User: What surface does this minibinder cover on its target, the oxidized purine nucleoside triphosphate hydrolase from the Parcubacteria group?

Target sequence: MNPTHTTLCLCTRNDELLLAVKKTGFGAGKLNGAGGKIKSGESTRDAAVRELSEEFGLTANSNDLAEVALLHFYFGGELRVICTVFTLNKWQGEPTETEEMGSFTWNKFSNLPFNQMWVGDPYWMPAVLNSEQIEARVYFNEEGSTLEEFVMTPLQSK

Starting binder: MALSLEEMEKSFEKNKDDDDQYEILLLYFFTFAYLQGRRLSGPNSRGKSSFGEIHFTKKDLKAFDKDDLISEFLKFVEKFEKNQ

A model of the two together, with the target as the first chain:
Amino acid sequence: MNPTHTTLCLCTRNDELLLAVKKTGFGAGKLNGAGGKIKSGESTRDAAVRELSEEFGLTANSNDLAEVALLHFYFGGELRVICTVFTLNKWQGEPTETEEMGSFTWNKFSNLPFNQMWVGDPYWMPAVLNSEQIEARVYFNEEGSTLEEFVMTPLQSK
Amino acid sequence: MALSLEEMEKSFEKNKDDDDQYEILLLYFFTFAYLQGRRLSGPNSRGKSSFGEIHFTKKDLKAFDKDDLISEFLKFVEKFEKNQ
Repeated sequence: MNPTHTTLCLCTRNDELLLAVKKTGFGAGKLNGAGGKIKSGESTRDAAVRELSEEFGLTANSNDLAEVALLHFYFGGELRVICTVFTLNKWQGEPTETEEMGSFTWNKFSNLPFNQMWVGDPYWMPAVLNSEQIEARVYFNEEGSTLEEFVMTPLQSK
Repeated sequence: MALSLEEMEKSFEKNKDDDDQYEILLLYFFTFAYLQGRRLSGPNSRGKSSFGEIHFTKKDLKAFDKDDLISEFLKFVEKFEKNQ
């Protein structure tokens, strides 16, 4: 079976990252950015812009998204998710409670609430927040509750 | 958007009573600082680094504990302060 292709948007403002609580589904209760599955016939950037609107209520121009990471998530040794990560510092609107996400907070890069986020996030996020562009392989146990291995290299030019 | 040592120290103090968050922040700050000064000799914090790579093996991840991370961070800070 092929891995699921997803997006993730990290909205930044100076040295702060916008995070929200996922209300339901896989990862419910965790803090995250806006993202989800890429739909059939949809470009990666269009999916990222759509998810920003659907989950955060924010409107962004796809050209304002900077691609910063390509993450490969393994669960129990099987590649299940490929996530393209964008950062942006420009959008229209204010964060708005949605069915999927709420409880928005601005979080200093110096004090990110990692104990409320996915266990792999502390390993790749320092690179992205330090203006590096990276590719990573993130190996979880079958349940996604522990990190078993992590590999990160510079993002290859395309 | 580089983090300063002052900002890192403030965050450590703020989180010193939350062991899990403290350990995660240690790892995060080591990686952040390594990337800021990656021309420094020696490897990354707990994994090995070849040219442009960070690798935390299963053994590396199992070896992490709070006292080891604190000891390694203090050695790292002392190294930078000697260059004042």

Reply: Its second helix lies on a largely hydrophobic loop and helix, from target Phe109 to Asn130, and its strand pairs with target Phe150 and Met152. All structures and changes in binding here are computed, not measured. Replacements are always in the binder, the residues they touch are the target's, and the reference is the best design so far.

User: What do tyrosine 28 to phenylalanine, threonine 31 to valine, phenylalanine 56 to leucine and lysine 58 to arginine do?

Reply: Tyr28 hydrogen-bonds to Phe109's backbone, Thr31 touches Pro126, Phe56 meets Tyr123 and Phe150, and Lys58 pairs backbones with Glu148. Predicted binding is weaker. The new residues keep similar contacts, but Phe28 lacks the hydroxyl for that hydrogen bond, a plausible cause.

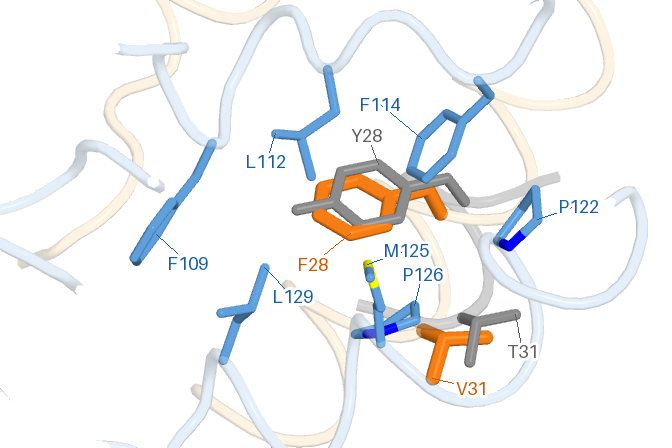
Tyrosine 28 to phenylalanine and threonine 31 to valine near Phe109 and Pro126, with old side chains gray, new ones orange and target residues blue. In every panel, a dashed line is a polar contact in that particular model; the discussion ignores those that don't recur across predictions.

User: And isoleucine 24 to valine, leucine 25 to asparagine, tyrosine 28 to asparagine and isoleucine 54 to methionine?

Reply: The first three surround Phe114, while Ile54 pairs with Met152. Predicted affinity falls sharply. No reliable complex emerges, perhaps because smaller or polar side chains cover Phe114 poorly.

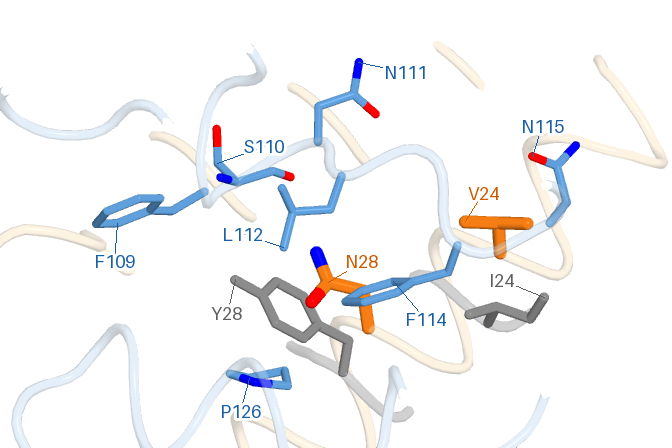
Tyrosine 28 to asparagine and isoleucine 24 to valine near target Phe114.

User: What about aspartate 20 to glutamate, isoleucine 24 to tyrosine and phenylalanine 56 to leucine?

Reply: Asp20 has no stable partner, Ile24 touches Phe114 and Pro122, and Phe56 meets Tyr123 and Phe150. This design is predicted to bind better and becomes the reference. Tyr24 additionally reaches Asn115, Glu20 grazes it, and Leu56 keeps the old contacts. The larger ring at 24 may fill the interface better, though its effect is not isolated.

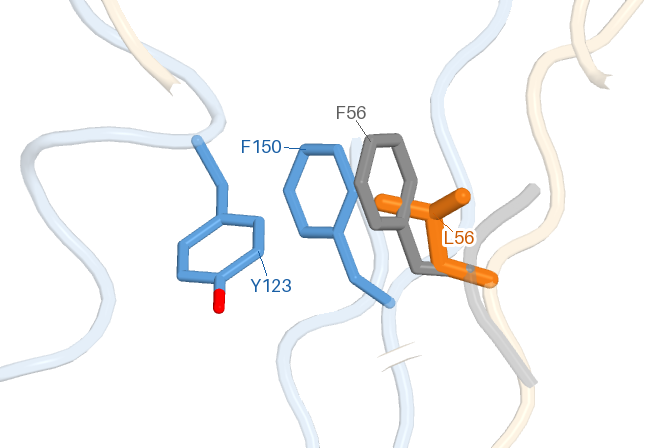
Phenylalanine 56 to leucine beside target Tyr123 and Phe150.

User: How about asparagine 15 to proline, glutamine 21 to leucine, tyrosine 24 to phenylalanine and glutamate 53 to arginine?

Reply: Asn15 hydrogen-bonds to Asn111, and Gln21 to the backbone of Leu112, Phe114 and Asn115. Tyr24 covers Phe114, and Glu53 touches Val151 and Thr153. The modelled interaction gets much weaker. Placement is uncertain, possibly because proline and leucine cannot supply those hydrogen bonds.

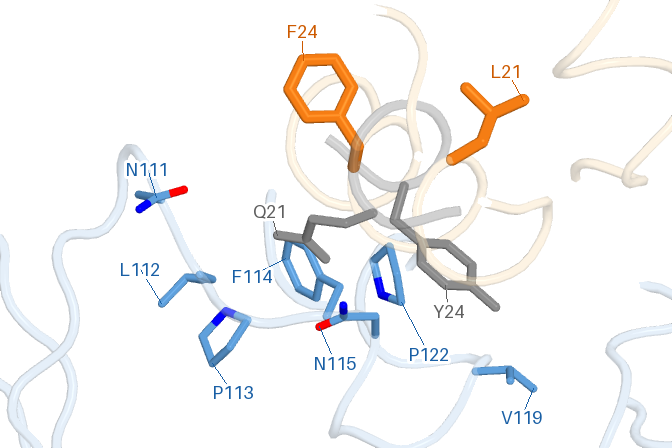
Glutamine 21 to leucine and tyrosine 24 to phenylalanine, overlaid on the reference pose near target Phe114 and Asn115.

User: What follows from tyrosine 28 to phenylalanine, phenylalanine 29 to tyrosine, isoleucine 54 to lysine and histidine 55 to glutamine?

Reply: Tyr28 bonds to Phe109, Phe29 touches Ser110, Ile54 pairs with Met152, and His55 bonds to Glu149. Predicted affinity falls. Tyr29 gains a hydrogen bond to Ser110, but the other three lose theirs, which may outweigh it even though binder Leu56 takes over the Met152 pairing.

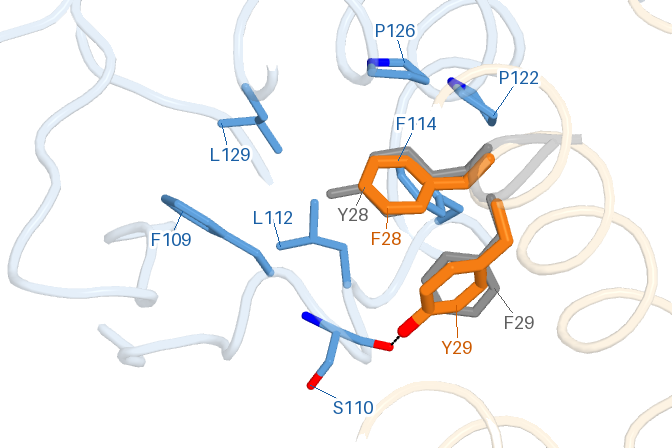
Tyrosine 28 to phenylalanine and phenylalanine 29 to tyrosine near target Phe109 and Ser110.

User: And methionine 1 to lysine, glutamine 21 to histidine, tyrosine 28 to leucine and glutamine 36 to histidine?

Reply: Met1 touches Phe109, Gln21 and Tyr28 bond to the target loop's backbone, and Gln36 brushes Asn130. Predicted binding is far weaker. The binder has no clear position, and disrupting those backbone bonds is a likely contributor.

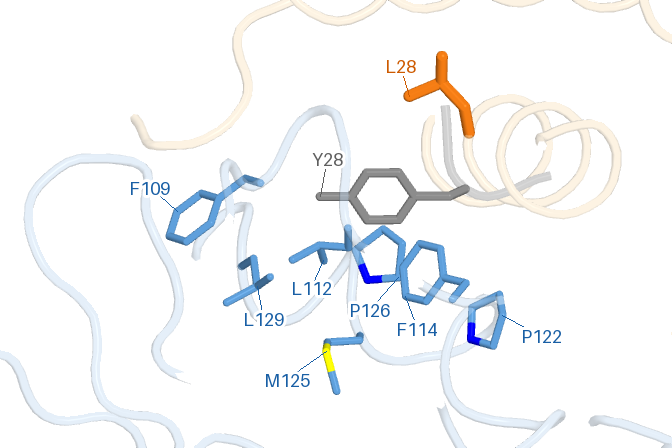
Tyrosine 28 to leucine among target Phe109, Leu112 and Phe114.

User: What of glutamate 7 to arginine, leucine 27 to methionine, glutamate 53 to tyrosine and lysine 58 to leucine?

Reply: Glu7 sits near the like-charged target Asp15, Leu27 touches Pro122 and Tyr123, Glu53 meets Val151, and Lys58 pairs with Glu148. The design is predicted to bind much worse. Without a dependable structure, contacts cannot explain why.

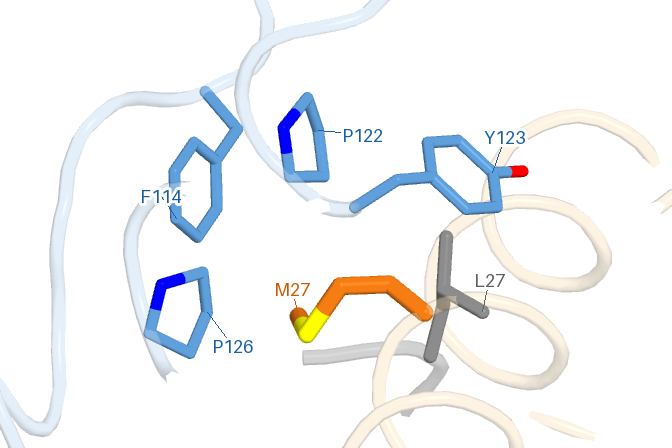
Leucine 27 to methionine near target Pro122 and Tyr123.

User: How do glutamate 7 to glutamine, serine 11 to alanine and arginine 39 to lysine fare?

Reply: Glu7 neighbours target Asp15, Ser11 bonds to Ser110 and Asn111, and Arg39 engages Asn130 and Glu132. The modelled interaction gets weaker. Ala11 loses serine's hydrogen bonds, and Lys39 loses the bond to Asn130's side chain, probably costing more than easing the repulsion gains.

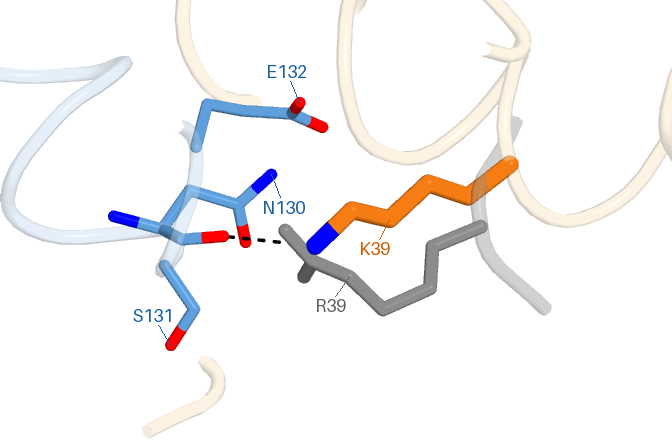
Arginine 39 to lysine beside target Asn130 and Glu132.

User: And phenylalanine 32 to serine, glutamate 53 to aspartate and lysine 58 to leucine?

Reply: Phe32 covers Pro126, Leu129 and Asn130, while Glu53 and Lys58 lie along the target strand. Predicted affinity falls steeply. Ser32 hardly reaches the target, Asp53 disengages, and backbone pairing with Glu148 and Met152 disappears, suggesting damage to both parts of the interface.

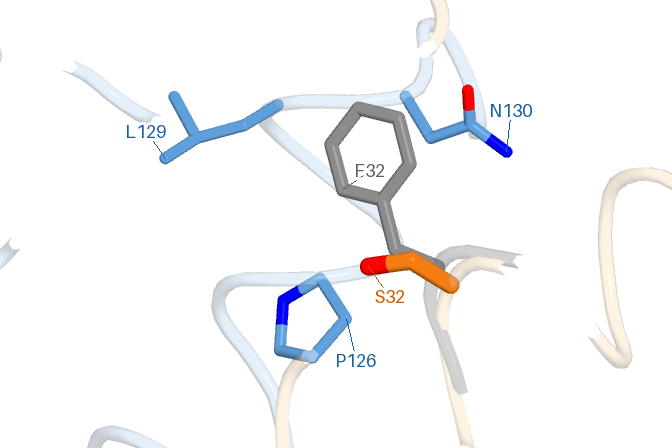
Phenylalanine 32 to serine near target Pro126, Leu129 and Asn130.

User: What about lysine 14 to arginine, leucine 25 to aspartate, phenylalanine 32 to lysine and glutamate 53 to glutamine?

Reply: Lys14 grazes Asn111, Leu25 touches Phe114, Phe32 covers Leu129, and Glu53 meets Val151. Predicted binding is much weaker. The arrangement is unresolved, plausibly because charges now face hydrophobic surface.

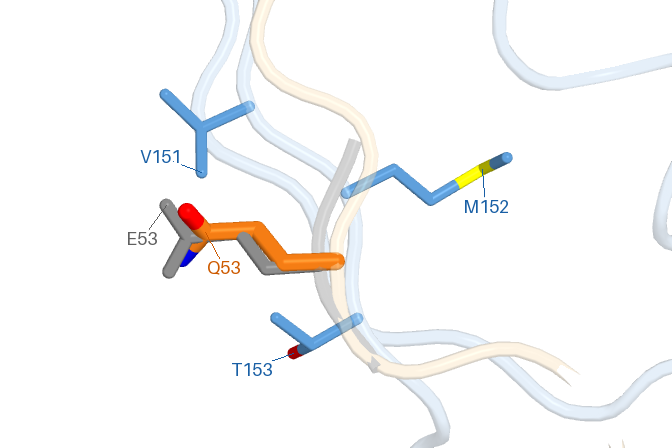
Glutamate 53 to glutamine near target Val151 and Thr153.

User: And leucine 27 to isoleucine, arginine 39 to lysine, histidine 55 to arginine and leucine 61 to threonine?

Reply: Leu27 and Leu61 touch Tyr123, Arg39 engages Asn130 and Glu132, and His55 bonds to Glu149. Predicted affinity rises, making this the reference. Arg55 forms a salt bridge with Glu149, despite the nearby target Arg137. That may explain the gain, since the other replacements shed contacts, but none is tested alone.

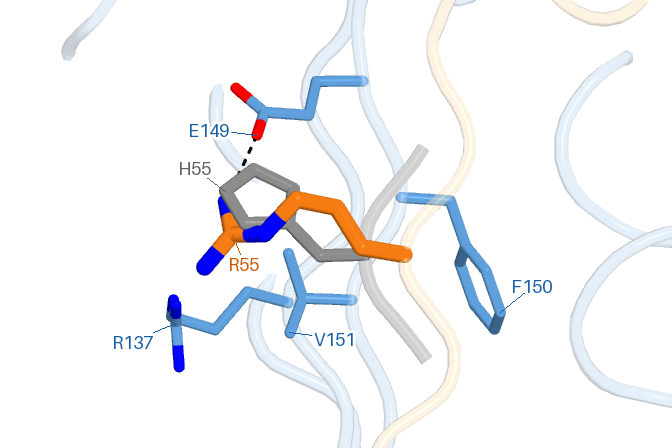
Histidine 55 to arginine near target Arg137, Glu149 and Val151.

User: What do lysine 14 to tyrosine, phenylalanine 29 to methionine and threonine 31 to alanine do?

Reply: Lys14 brushes Asn111, Phe29 rests on Ser110, and Thr31 on Pro126. The modelled interaction gets far weaker. Met29 loses its contact and Ala31 scarcely reaches Pro126, so looser helix packing may be responsible.

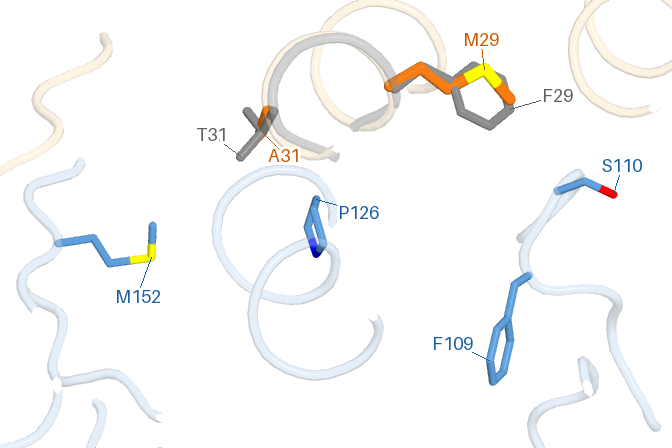
Threonine 31 to alanine and phenylalanine 29 to methionine near target Pro126 and Ser110.

User: How about lysine 14 to asparagine, isoleucine 27 to glutamine, tyrosine 28 to tryptophan and arginine 55 to glutamine?

Reply: Lys14 grazes Asn111, Ile27 touches Tyr123, Tyr28 nestles among Phe109, Phe114 and Pro126, and Arg55 bridges to Glu149. This is predicted to bind far worse. No trustworthy structure results. Tryptophan may be too bulky, and glutamine cannot form the salt bridge.

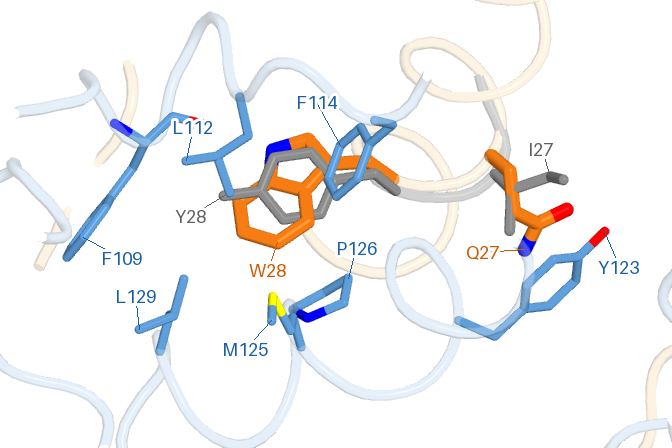
Tyrosine 28 to tryptophan and isoleucine 27 to glutamine near target Phe114 and Tyr123.

User: And tyrosine 28 to serine, glycine 52 to proline and glutamate 53 to arginine?

Reply: Tyr28 fills that pocket, Gly52 skims Met152, and Glu53 touches Val151 and Thr153. Predicted binding is weaker. Ser28 retains only Phe114 and Pro126, and Arg53 approaches target Arg137, so lost packing and repulsion may both matter.

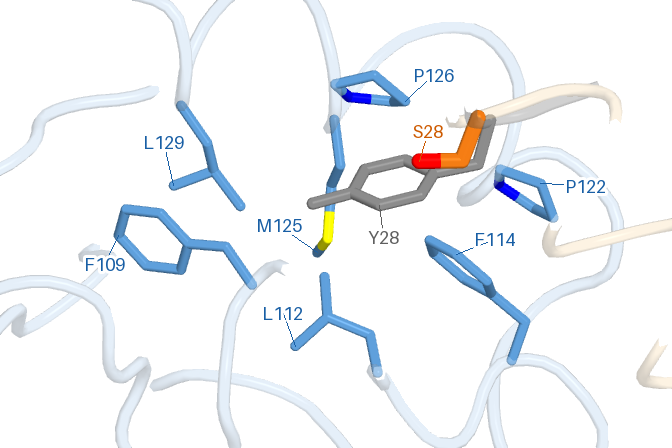
Tyrosine 28 to serine among target Phe109, Phe114 and Pro126.

User: What of tyrosine 28 to phenylalanine, phenylalanine 29 to leucine and phenylalanine 32 to glutamine?

Reply: Tyr28 hydrogen-bonds to Phe109, Phe29 touches Ser110, and Phe32 covers Leu129. Predicted affinity falls. Those interactions vanish, and Gln32's new bond to the Pro126 backbone apparently does not compensate.

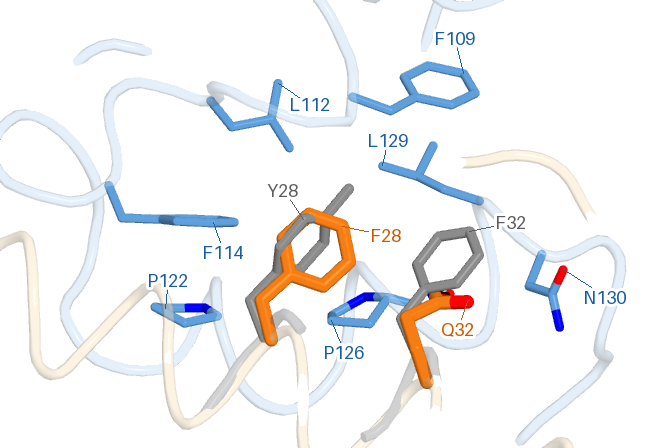
Tyrosine 28 to phenylalanine and phenylalanine 32 to glutamine near target Phe109, Pro126 and Leu129.

User: Which design is best overall?

Reply: The one carrying Glu20, Tyr24, Ile27, Lys39, Arg55, Leu56 and Thr61, whose predicted binding is far stronger than the starting binder's.

Its sequence: MALSLEEMEKSFEKNKDDDEQYEYLLIYFFTFAYLQGRKLSGPNSRGKSSFGEIRLTKKDTKAFDKDDLISEFLKFVEKFEKNQ

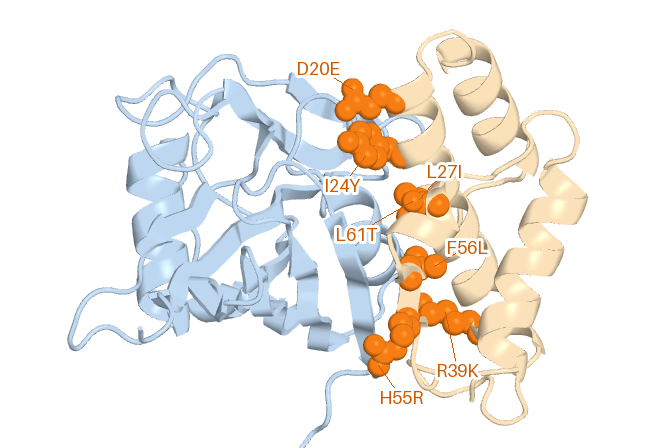
The whole complex, with the target pale blue, the binder pale orange and changed side chains as orange spheres.

User: What does this target want from a binder?

Reply: The predictions favor a helix with large rings against target Phe114 and Pro126: Tyr24, Phe32 and especially Tyr28, which combines packing with a backbone hydrogen bond. Binder Leu25, Ile27, Phe29 and Thr31 complete that face, while polar Ser11, Asn15 and Gln21 bond to the target loop. Along the strand, they favor backbone pairing through hydrophobic Ile54 and Leu56, and a positive side chain at 55 facing target Glu149.

They disfavor replacing Tyr28, putting small or charged residues on the hydrophobic face, and removing hydrogen bonds to the loop. Because replacements come in groups, each preference remains an inference.